Side-chain replacements in a minibinder against an XRE family regulator

The target is a DNA-binding XRE family transcriptional regulator from Nonomuraea soli.

Target sequence: MRTTTAPPARRPMVRLRTSQWDRIKRAHGYTTDEACAQKLQVARTTITRIKSGDVEPSQKFIAALLWHFQGARFEDLFEVVVSSNAAEPTR

Starting minibinder sequence: MSEEEMAFLQLHIRAELGDEEAFQEYVRQHRRRLKEIRKRSPVLAEISQDVFEELKRRHRRARAALAAQ

The predicted pose of the binder on its target:
């Protein structure tokens, strides 16, 4: 059987679950991302870039969200994009 | 992040990759948490359920990919 080269490992990256952000934001009375960003003390452009995937959420941003939305777990609002090694499909 | 939070994140990731034992443990913990948070926050219960439904879809996809190898 021919040896298949595994794809290069990618660094784990954190992404915001944008639909869950929109849902929890609205449930807390914020009609816009800007209003919520002001309460979190982050720039509105930071929210836009995080939602688009241009910027990875910082540790400060993650902490602010989890503190503000008490009861939420990391995996409720964020996901980790990881490199698969054992379960990866054939390439 | 606490050790408990990291362990749960790792459980989630293993379930996404097709680990059946991790998936069953995730289901048990999800059900317990859902009962607990539903009283405090209906929105968190809805979010948690939606995340779980996506995990189920990814788990099934991963299981099918493993069976095809």
């Amino acid at each position: 059987m021919r040896t298949t080269t595994a794809p290069p490992a990618r660094r784990p990256m954190v992404r915001l679950r944008t639909s869950q952000w929109d849902r929890i934001k609205r449930a807390h009375g914020y009609t816009t991302d800007e209003a919520c960003a002001q309460k979190l003390q982050v720039a509105r452009t930071t929210i836009t870039r995080i939602k688009s995937g241009d910027v990875e959420p910082s540790q400060k941003f993650i902490a602010a969200l989890l503190w503000h939305f008490q009861g939420a777990r990391f995996e409720d609002l964020f996901e980790v994009v990881v490199s698969s090694n054992a379960a990866e499909p054939t390439r | 992040m606490s050790e408990e939070e990291m362990a749960f994140l790792q459980l989630h990731i293993r379930a996404e990759l097709g680990d059946e034992e991790a998936f069953q443990e995730y289901v048990r913990q999800h059900r317990r948490r859902l009962k607990e948070i539903r009283k405090r926050s209906p929105v968190l219960a809805e979010i948690s359920q939606d995340v779980f439904e996506e995990l189920k879809r990814r788990h099934r996809r991963a299981r099918a990919a493993l069976a095809a190898q």

All structures and binding outcomes described here come from computational prediction, and none has been measured.

The first mutant carries H30Y, in binder helix 2, and the model suggests that this leaves affinity for the target lower than that of the starting design. H30 has no lasting contact with the target, yet with the larger tyrosine in its place the binder cannot be positioned with confidence. The contacts do not explain the loss, and the starting design is kept.

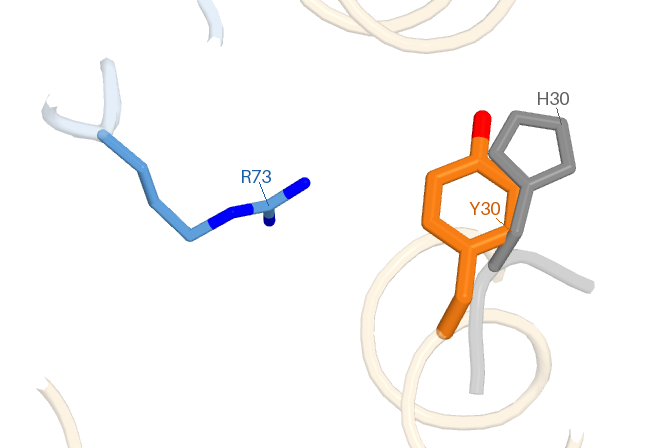
H30Y with target R73, showing the old side chain in gray, the new one in orange and the target residue in blue. Dashes in these pictures mark polar contacts in a single prediction; the text counts only contacts that most of the models share.

Next comes E5D, in binder helix 1, and the result is predicted to be a looser binder than the best design so far. Aspartate keeps the negative charge on a side chain one carbon shorter. E5 makes no steady contact in this design and the mutant has no reliable bound structure, so the cause is unclear. E5 stays.

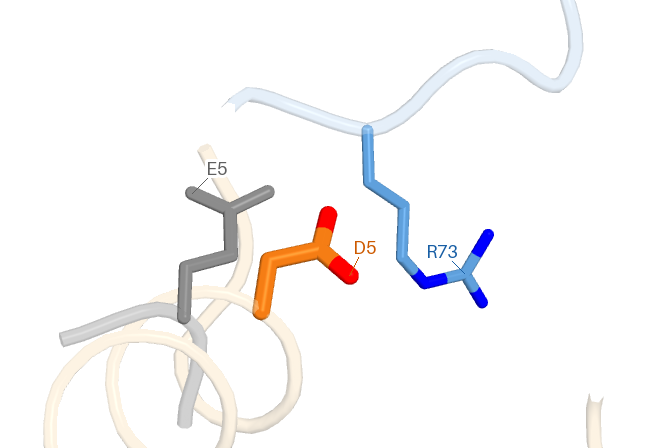
E5D in the binder, shown with target R73.

For S48R, in binder helix 3, predicted binding to the target is lower. The serine only grazes target D76. An arginine might in principle pair with that acid, but the model finds no convincing placement for this mutant and so gives no evidence of such a pair. The replacement is not carried forward.

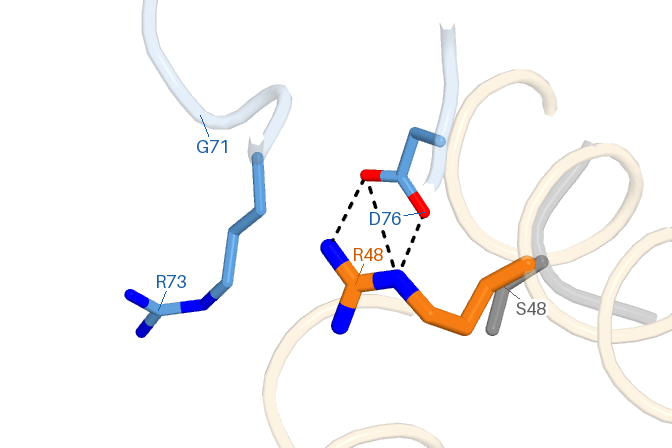
S48R with target residues G71, R73 and D76.

The complex between the target and the L17V mutant is modelled as less tight than that of the best design so far. L17 lies in binder helix 1 and has no consistent partner on the target, and the mutant's binding position is uncertain. Valine branches close to the backbone and suits a helix less well than leucine, so the cost may lie in the binder's own fold. Leucine is retained.

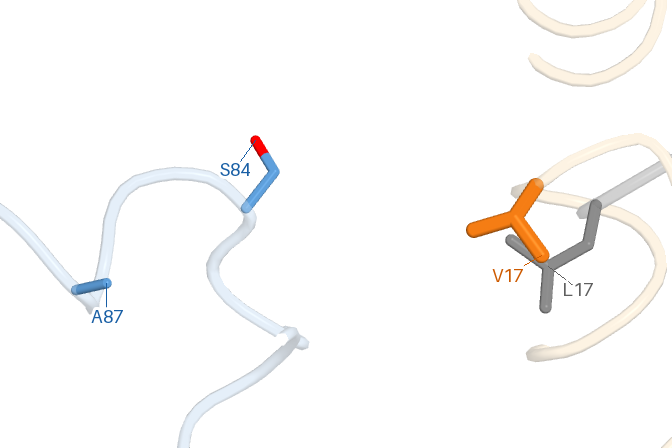
L17V with target residues S84 and A87.

Computationally, the binder carrying H12R, in helix 1, binds far more favorably than the best design so far. The histidine only brushes target R17 and E75. The arginine sits near the like charge of target R17, which would not be expected to help, but new contacts appear elsewhere. Binder Y26 now rests against target E75 and hydrogen bonds to it, and binder E54 forms a salt bridge with target R17, while binder V51 loses contact with target D76. The gain may therefore come from a better seating of the binder as a whole. H12R is carried forward.

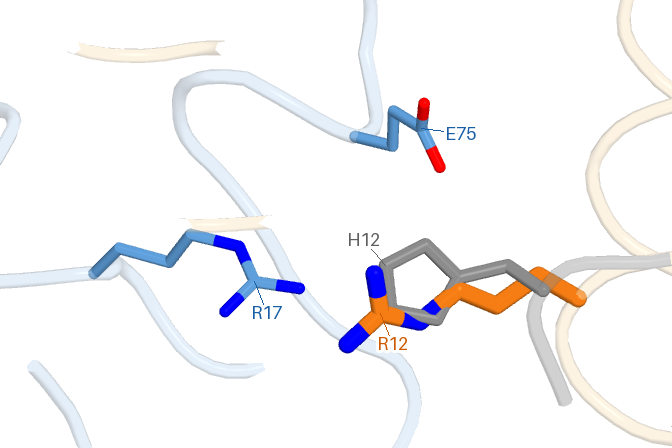
H12R with target residues R17 and E75.

Between the best design so far, which now contains R12, and its L44M mutant, the better predicted binder is the former by a wide margin. L44, in binder helix 3, lies against G71 and A72 in a target loop. With methionine, no dependable complex emerges. Both residues are hydrophobic, which suggests that this patch needs the compact, branched shape of leucine as well as its nonpolar character. L44 stays.

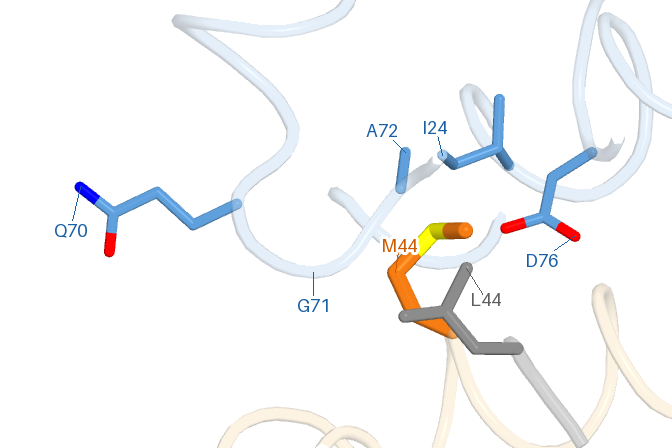
L44M with target residues I24, Q70, G71, A72 and D76.

The model suggests that R33K, in binder helix 2, leaves affinity much lower than before. R33 hydrogen bonds to the backbone of target G71, forms a salt bridge with target D76 and lies against target R73 despite their shared charge. Lysine makes only glancing contact with target R73 and E75. Binder F8 also loses its contact with target R73, and binder Y26 lets go of target E75. Positive charge alone appears insufficient, probably because lysine lacks the broad guanidinium group that lets arginine engage several partners at once. The replacement is dropped.

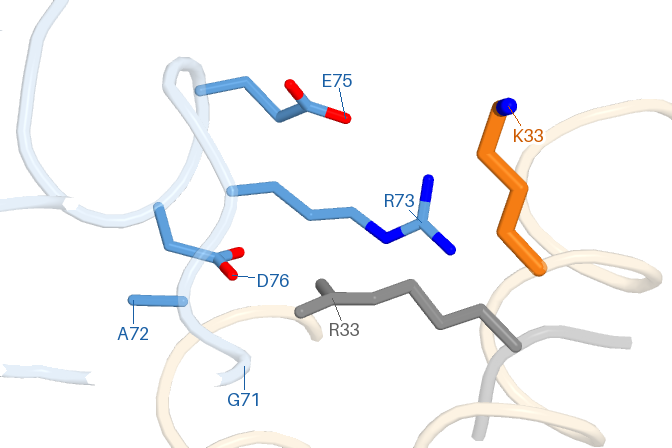
R33K with target residues G71, A72, R73, E75 and D76.

R33S is evaluated at the same position, and the result is a far looser predicted binder than the best design so far. Serine just reaches target R73 and keeps neither of the bonds to target G71 and D76. Binder S48 gains a hydrogen bond to target R73 and binder I13 gains contact with target V82, but binder F8 leaves target R73 and the salt bridge from binder R61 to target E88 breaks. As with lysine, the likely cost is the loss of the arginine's network, so R33 is kept.

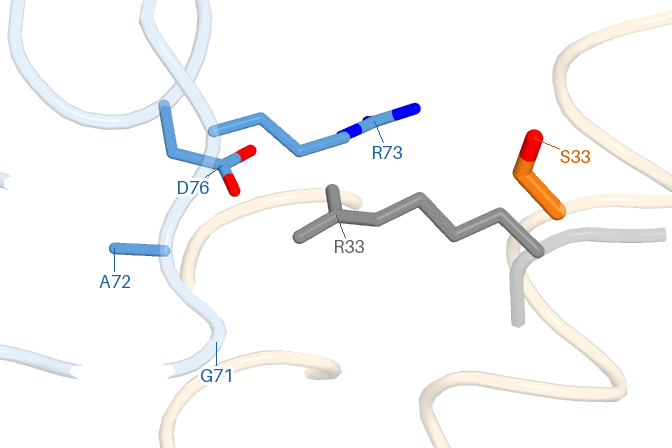
R33S with target residues G71, A72, R73 and D76.

For R12K, in binder helix 1, computed binding is much lower. R12 lies close to target R17, and with lysine the model cannot settle on a bound arrangement. Since the charge is unchanged, the benefit of R12 seems to depend on the reach or hydrogen-bonding geometry of arginine, although its direct contacts in this design do not show how. R12 remains.

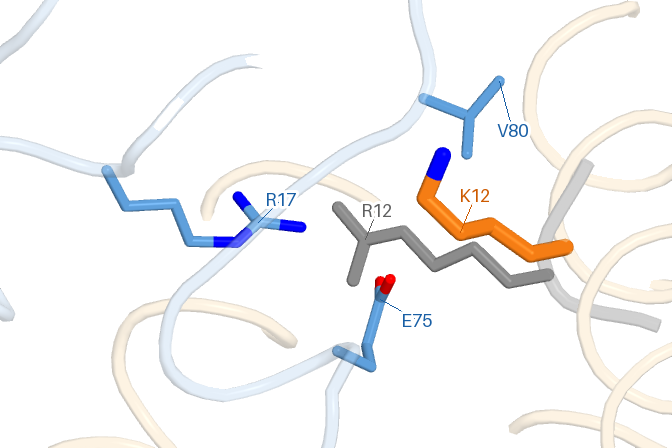
R12K with target residues R17, E75 and V80.

The E54A mutant is predicted to hold the target far less tightly than the best design so far does. E54, in binder helix 3, forms a salt bridge with target R17 while sitting near the like charge of target E79. Alanine has no lasting contact, and two more distant interactions also go: binder I13 with target V80, and binder R61 with target E88. The bridge to R17 is apparently worth more than any relief from repulsion by E79. The glutamate is kept.

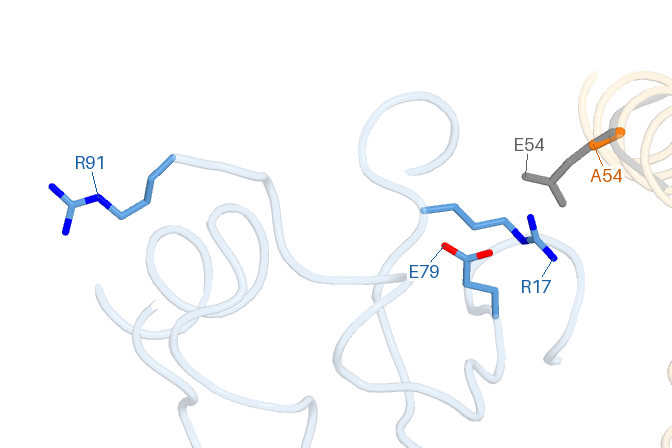
E54A with target residues R17, E79 and R91.

In the computation, the binder carrying R12Y compares very unfavorably with the best design so far. A neutral aromatic ring replaces the helix 1 arginine near target R17, and no trustworthy bound structure results. Taken with histidine and lysine, this suggests that neither a polar ring nor a positive charge can stand in for arginine here. The replacement is discarded.

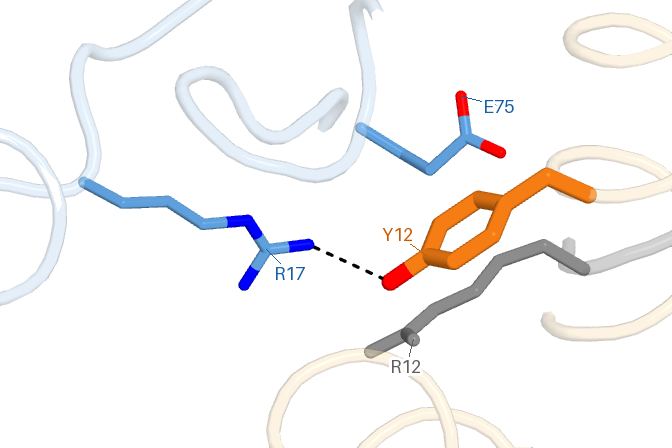
R12Y with target residues R17 and E75.

Of the best design so far and its L9W mutant, the former is expected to bind much better. L9, in binder helix 1, sits against target F74 and V80, and tryptophan touches the same pair. The differences lie elsewhere. Binder L44 gains contact with target I24, but binder I13, V43 and R61 lose their respective contacts with target V80, R23 and E88. The bulky ring plausibly shifts the binder enough to loosen distant parts of the interface. L9 stays.

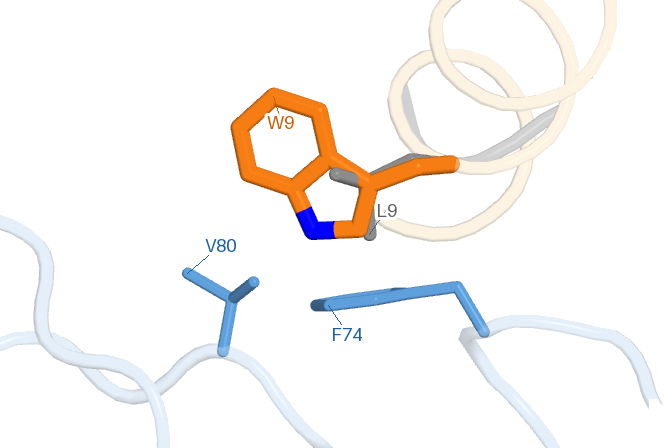
L9W with target residues F74 and V80.

The model suggests that V51D, in binder helix 3, leaves affinity far lower than before. Valine rests against target R17, whereas the aspartate mutant cannot be placed reliably. An acid beside an arginine can look attractive, but target E75 and D76 are also in this area. Repulsion from them, or the cost of burying a charge, may outweigh any pairing. Valine is retained.

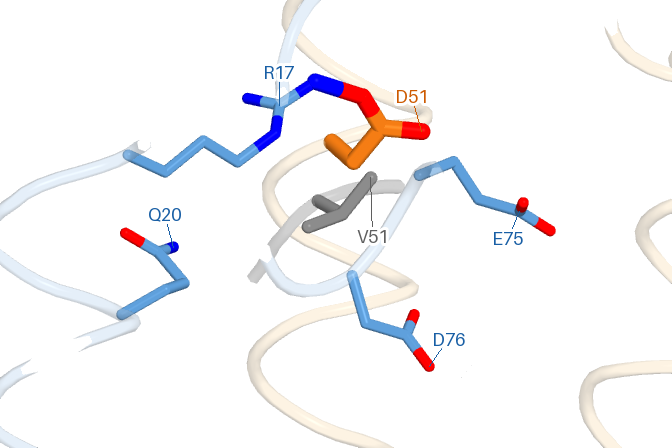
V51D with target residues R17, Q20, E75 and D76.

S48R is evaluated again, now alongside R12, and the result is a tighter predicted binder than the best design so far. Where serine only skims target D76, this helix 3 arginine lies against it, forms a salt bridge with it and hydrogen bonds to the backbone of target G71. Binder E5 gains a salt bridge with target R73, and binder L44 adds contacts with target I24 and D76. Binder F8 and R33 stop packing against target R73, and R33 gives up its bond to target G71, so R48 appears to take over much of that arginine's role. The same replacement is unfavorable in the starting design, which differs only at position 12, so its predicted benefit depends on H12R. Both replacements are carried forward.

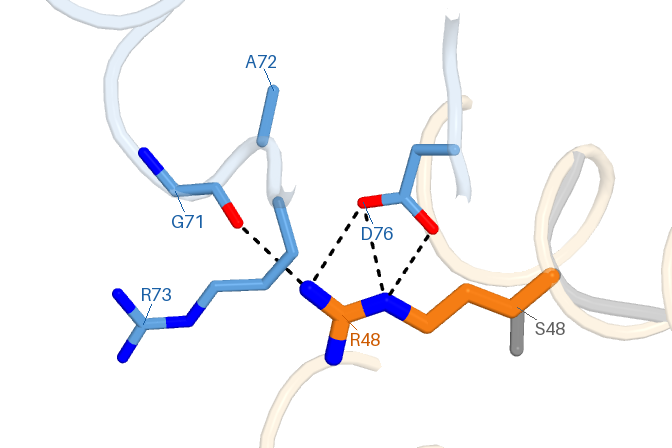
S48R with target residues G71, A72, R73 and D76.

For I13L, in binder helix 1, predicted binding is about steady. Isoleucine contacts target V80 and V82, while leucine contacts only V80. This suggests some tolerance in hydrophobic shape, with the V82 contact contributing little. With no clear gain, I13 is kept.

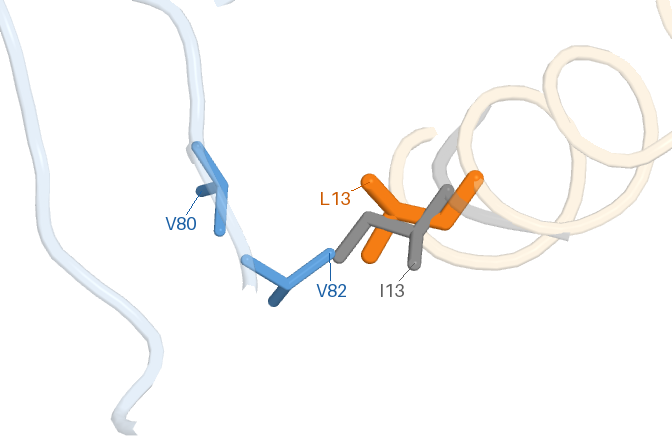
I13L with target residues V80 and V82.

The complex with the L44N mutant is computed to be far less tight than that of the best design so far. In this design L44, in binder helix 3, nestles among target I24, G71, A72 and D76. Asparagine is similar in size but polar, and it leaves the model without a credible binding position. Together with the methionine result, this points to a site that needs both the shape and the hydrophobicity of leucine. L44 remains.

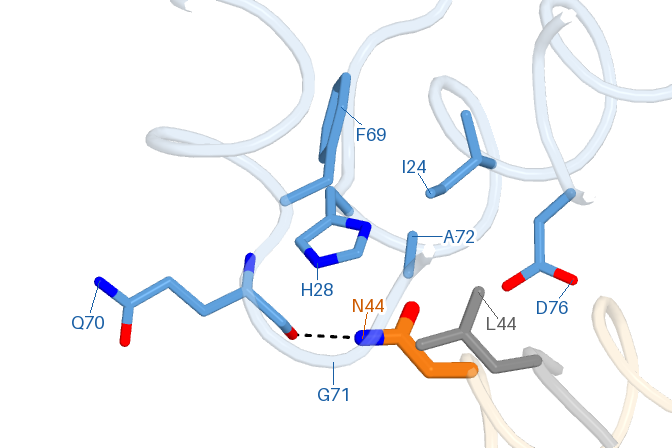
L44N with target residues including I24, G71, A72 and D76.

Computationally, the binder carrying E5D on top of R12 and R48 binds comparably to the best design so far. E5, in binder helix 1, now has a salt bridge with target R73, and the shorter aspartate preserves it. Charge seems to matter more than length in this setting, although the same replacement is unfavorable in the starting design, where the bridge is absent. E5 is kept.

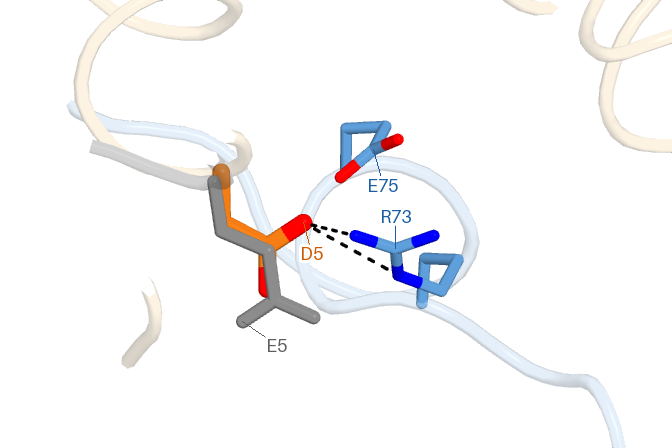
E5D with target residues R73 and E75.

Between the best design so far and its R12S mutant, the better predicted binder is by far the former. With R48 present, R12 in binder helix 1 lies along target E75 and forms a salt bridge with it, while remaining near target R17. Serine is uncharged and probably too short to do either, and the mutant has no well-defined place on the target. This agrees with the preference for arginine seen throughout at this position, and R12 stays.

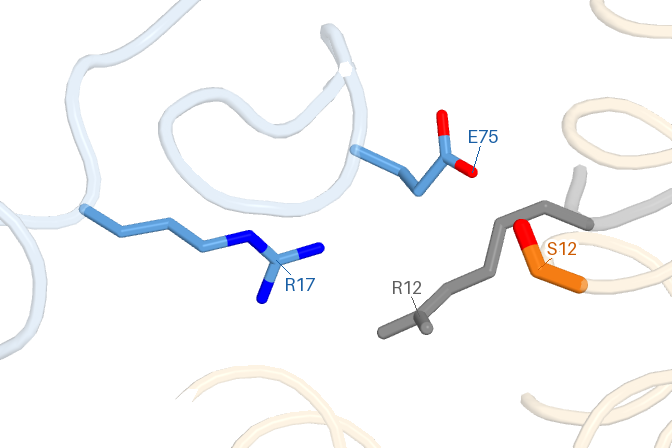
R12S with target residues R17 and E75.

The best design overall carries H12R and S48R. It is predicted to bind far better than the starting design, and its interface is modelled with confidence.

Final sequence: MSEEEMAFLQLRIRAELGDEEAFQEYVRQHRRRLKEIRKRSPVLAEIRQDVFEELKRRHRRARAALAAQ

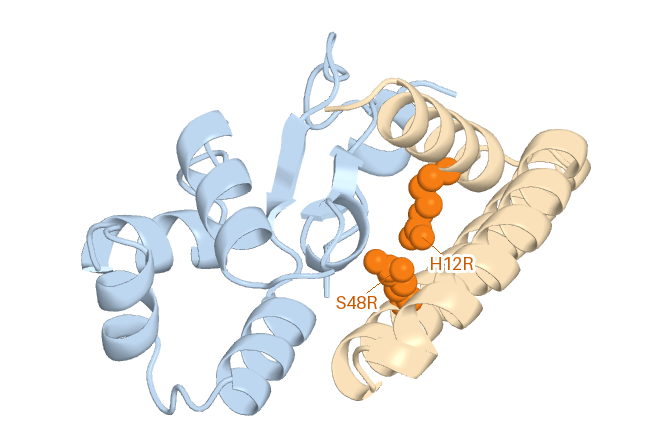
The whole final complex, with the target in pale blue, the binder in pale orange and the side chains from H12R and S48R as orange spheres.

The predictions favor a binder that meets the target's acidic E75 and D76 with arginines. Binder position 12 pairs with target E75 in the final design, and histidine, lysine, tyrosine and serine all fare much worse there. Arginine at binder position 48 reaches target D76 and the G71 backbone, but helps only once R12 is present. Arginine is also favored over lysine or serine at binder position 33, although that comparison is made only without R48. On the target's basic side chains, the predictions favor binder E54 opposite R17, and accept either acid at binder position 5 once its bridge to R73 exists. Binder Y26, D50, R58 and R61 add modelled polar contacts with target E75, R23, E79 and E88 respectively, but are not tested by replacement.

For the nonpolar contacts, the predictions favor medium-sized, branched side chains: binder L44 against target I24, G71 and A72, binder L9 and either isoleucine or leucine at position 13 against target V80, and binder V51 against target R17. Binder V43 and I47, also untested, cover the target helix around R23. The changes to avoid, according to the model, are methionine or asparagine at binder position 44, tryptophan at 9, aspartate at 51 and alanine at 54. Positions without steady contacts are not necessarily free to change, as H30Y and L17V suggest, and a replacement that is unfavorable in one design can be worth revisiting after the interface shifts.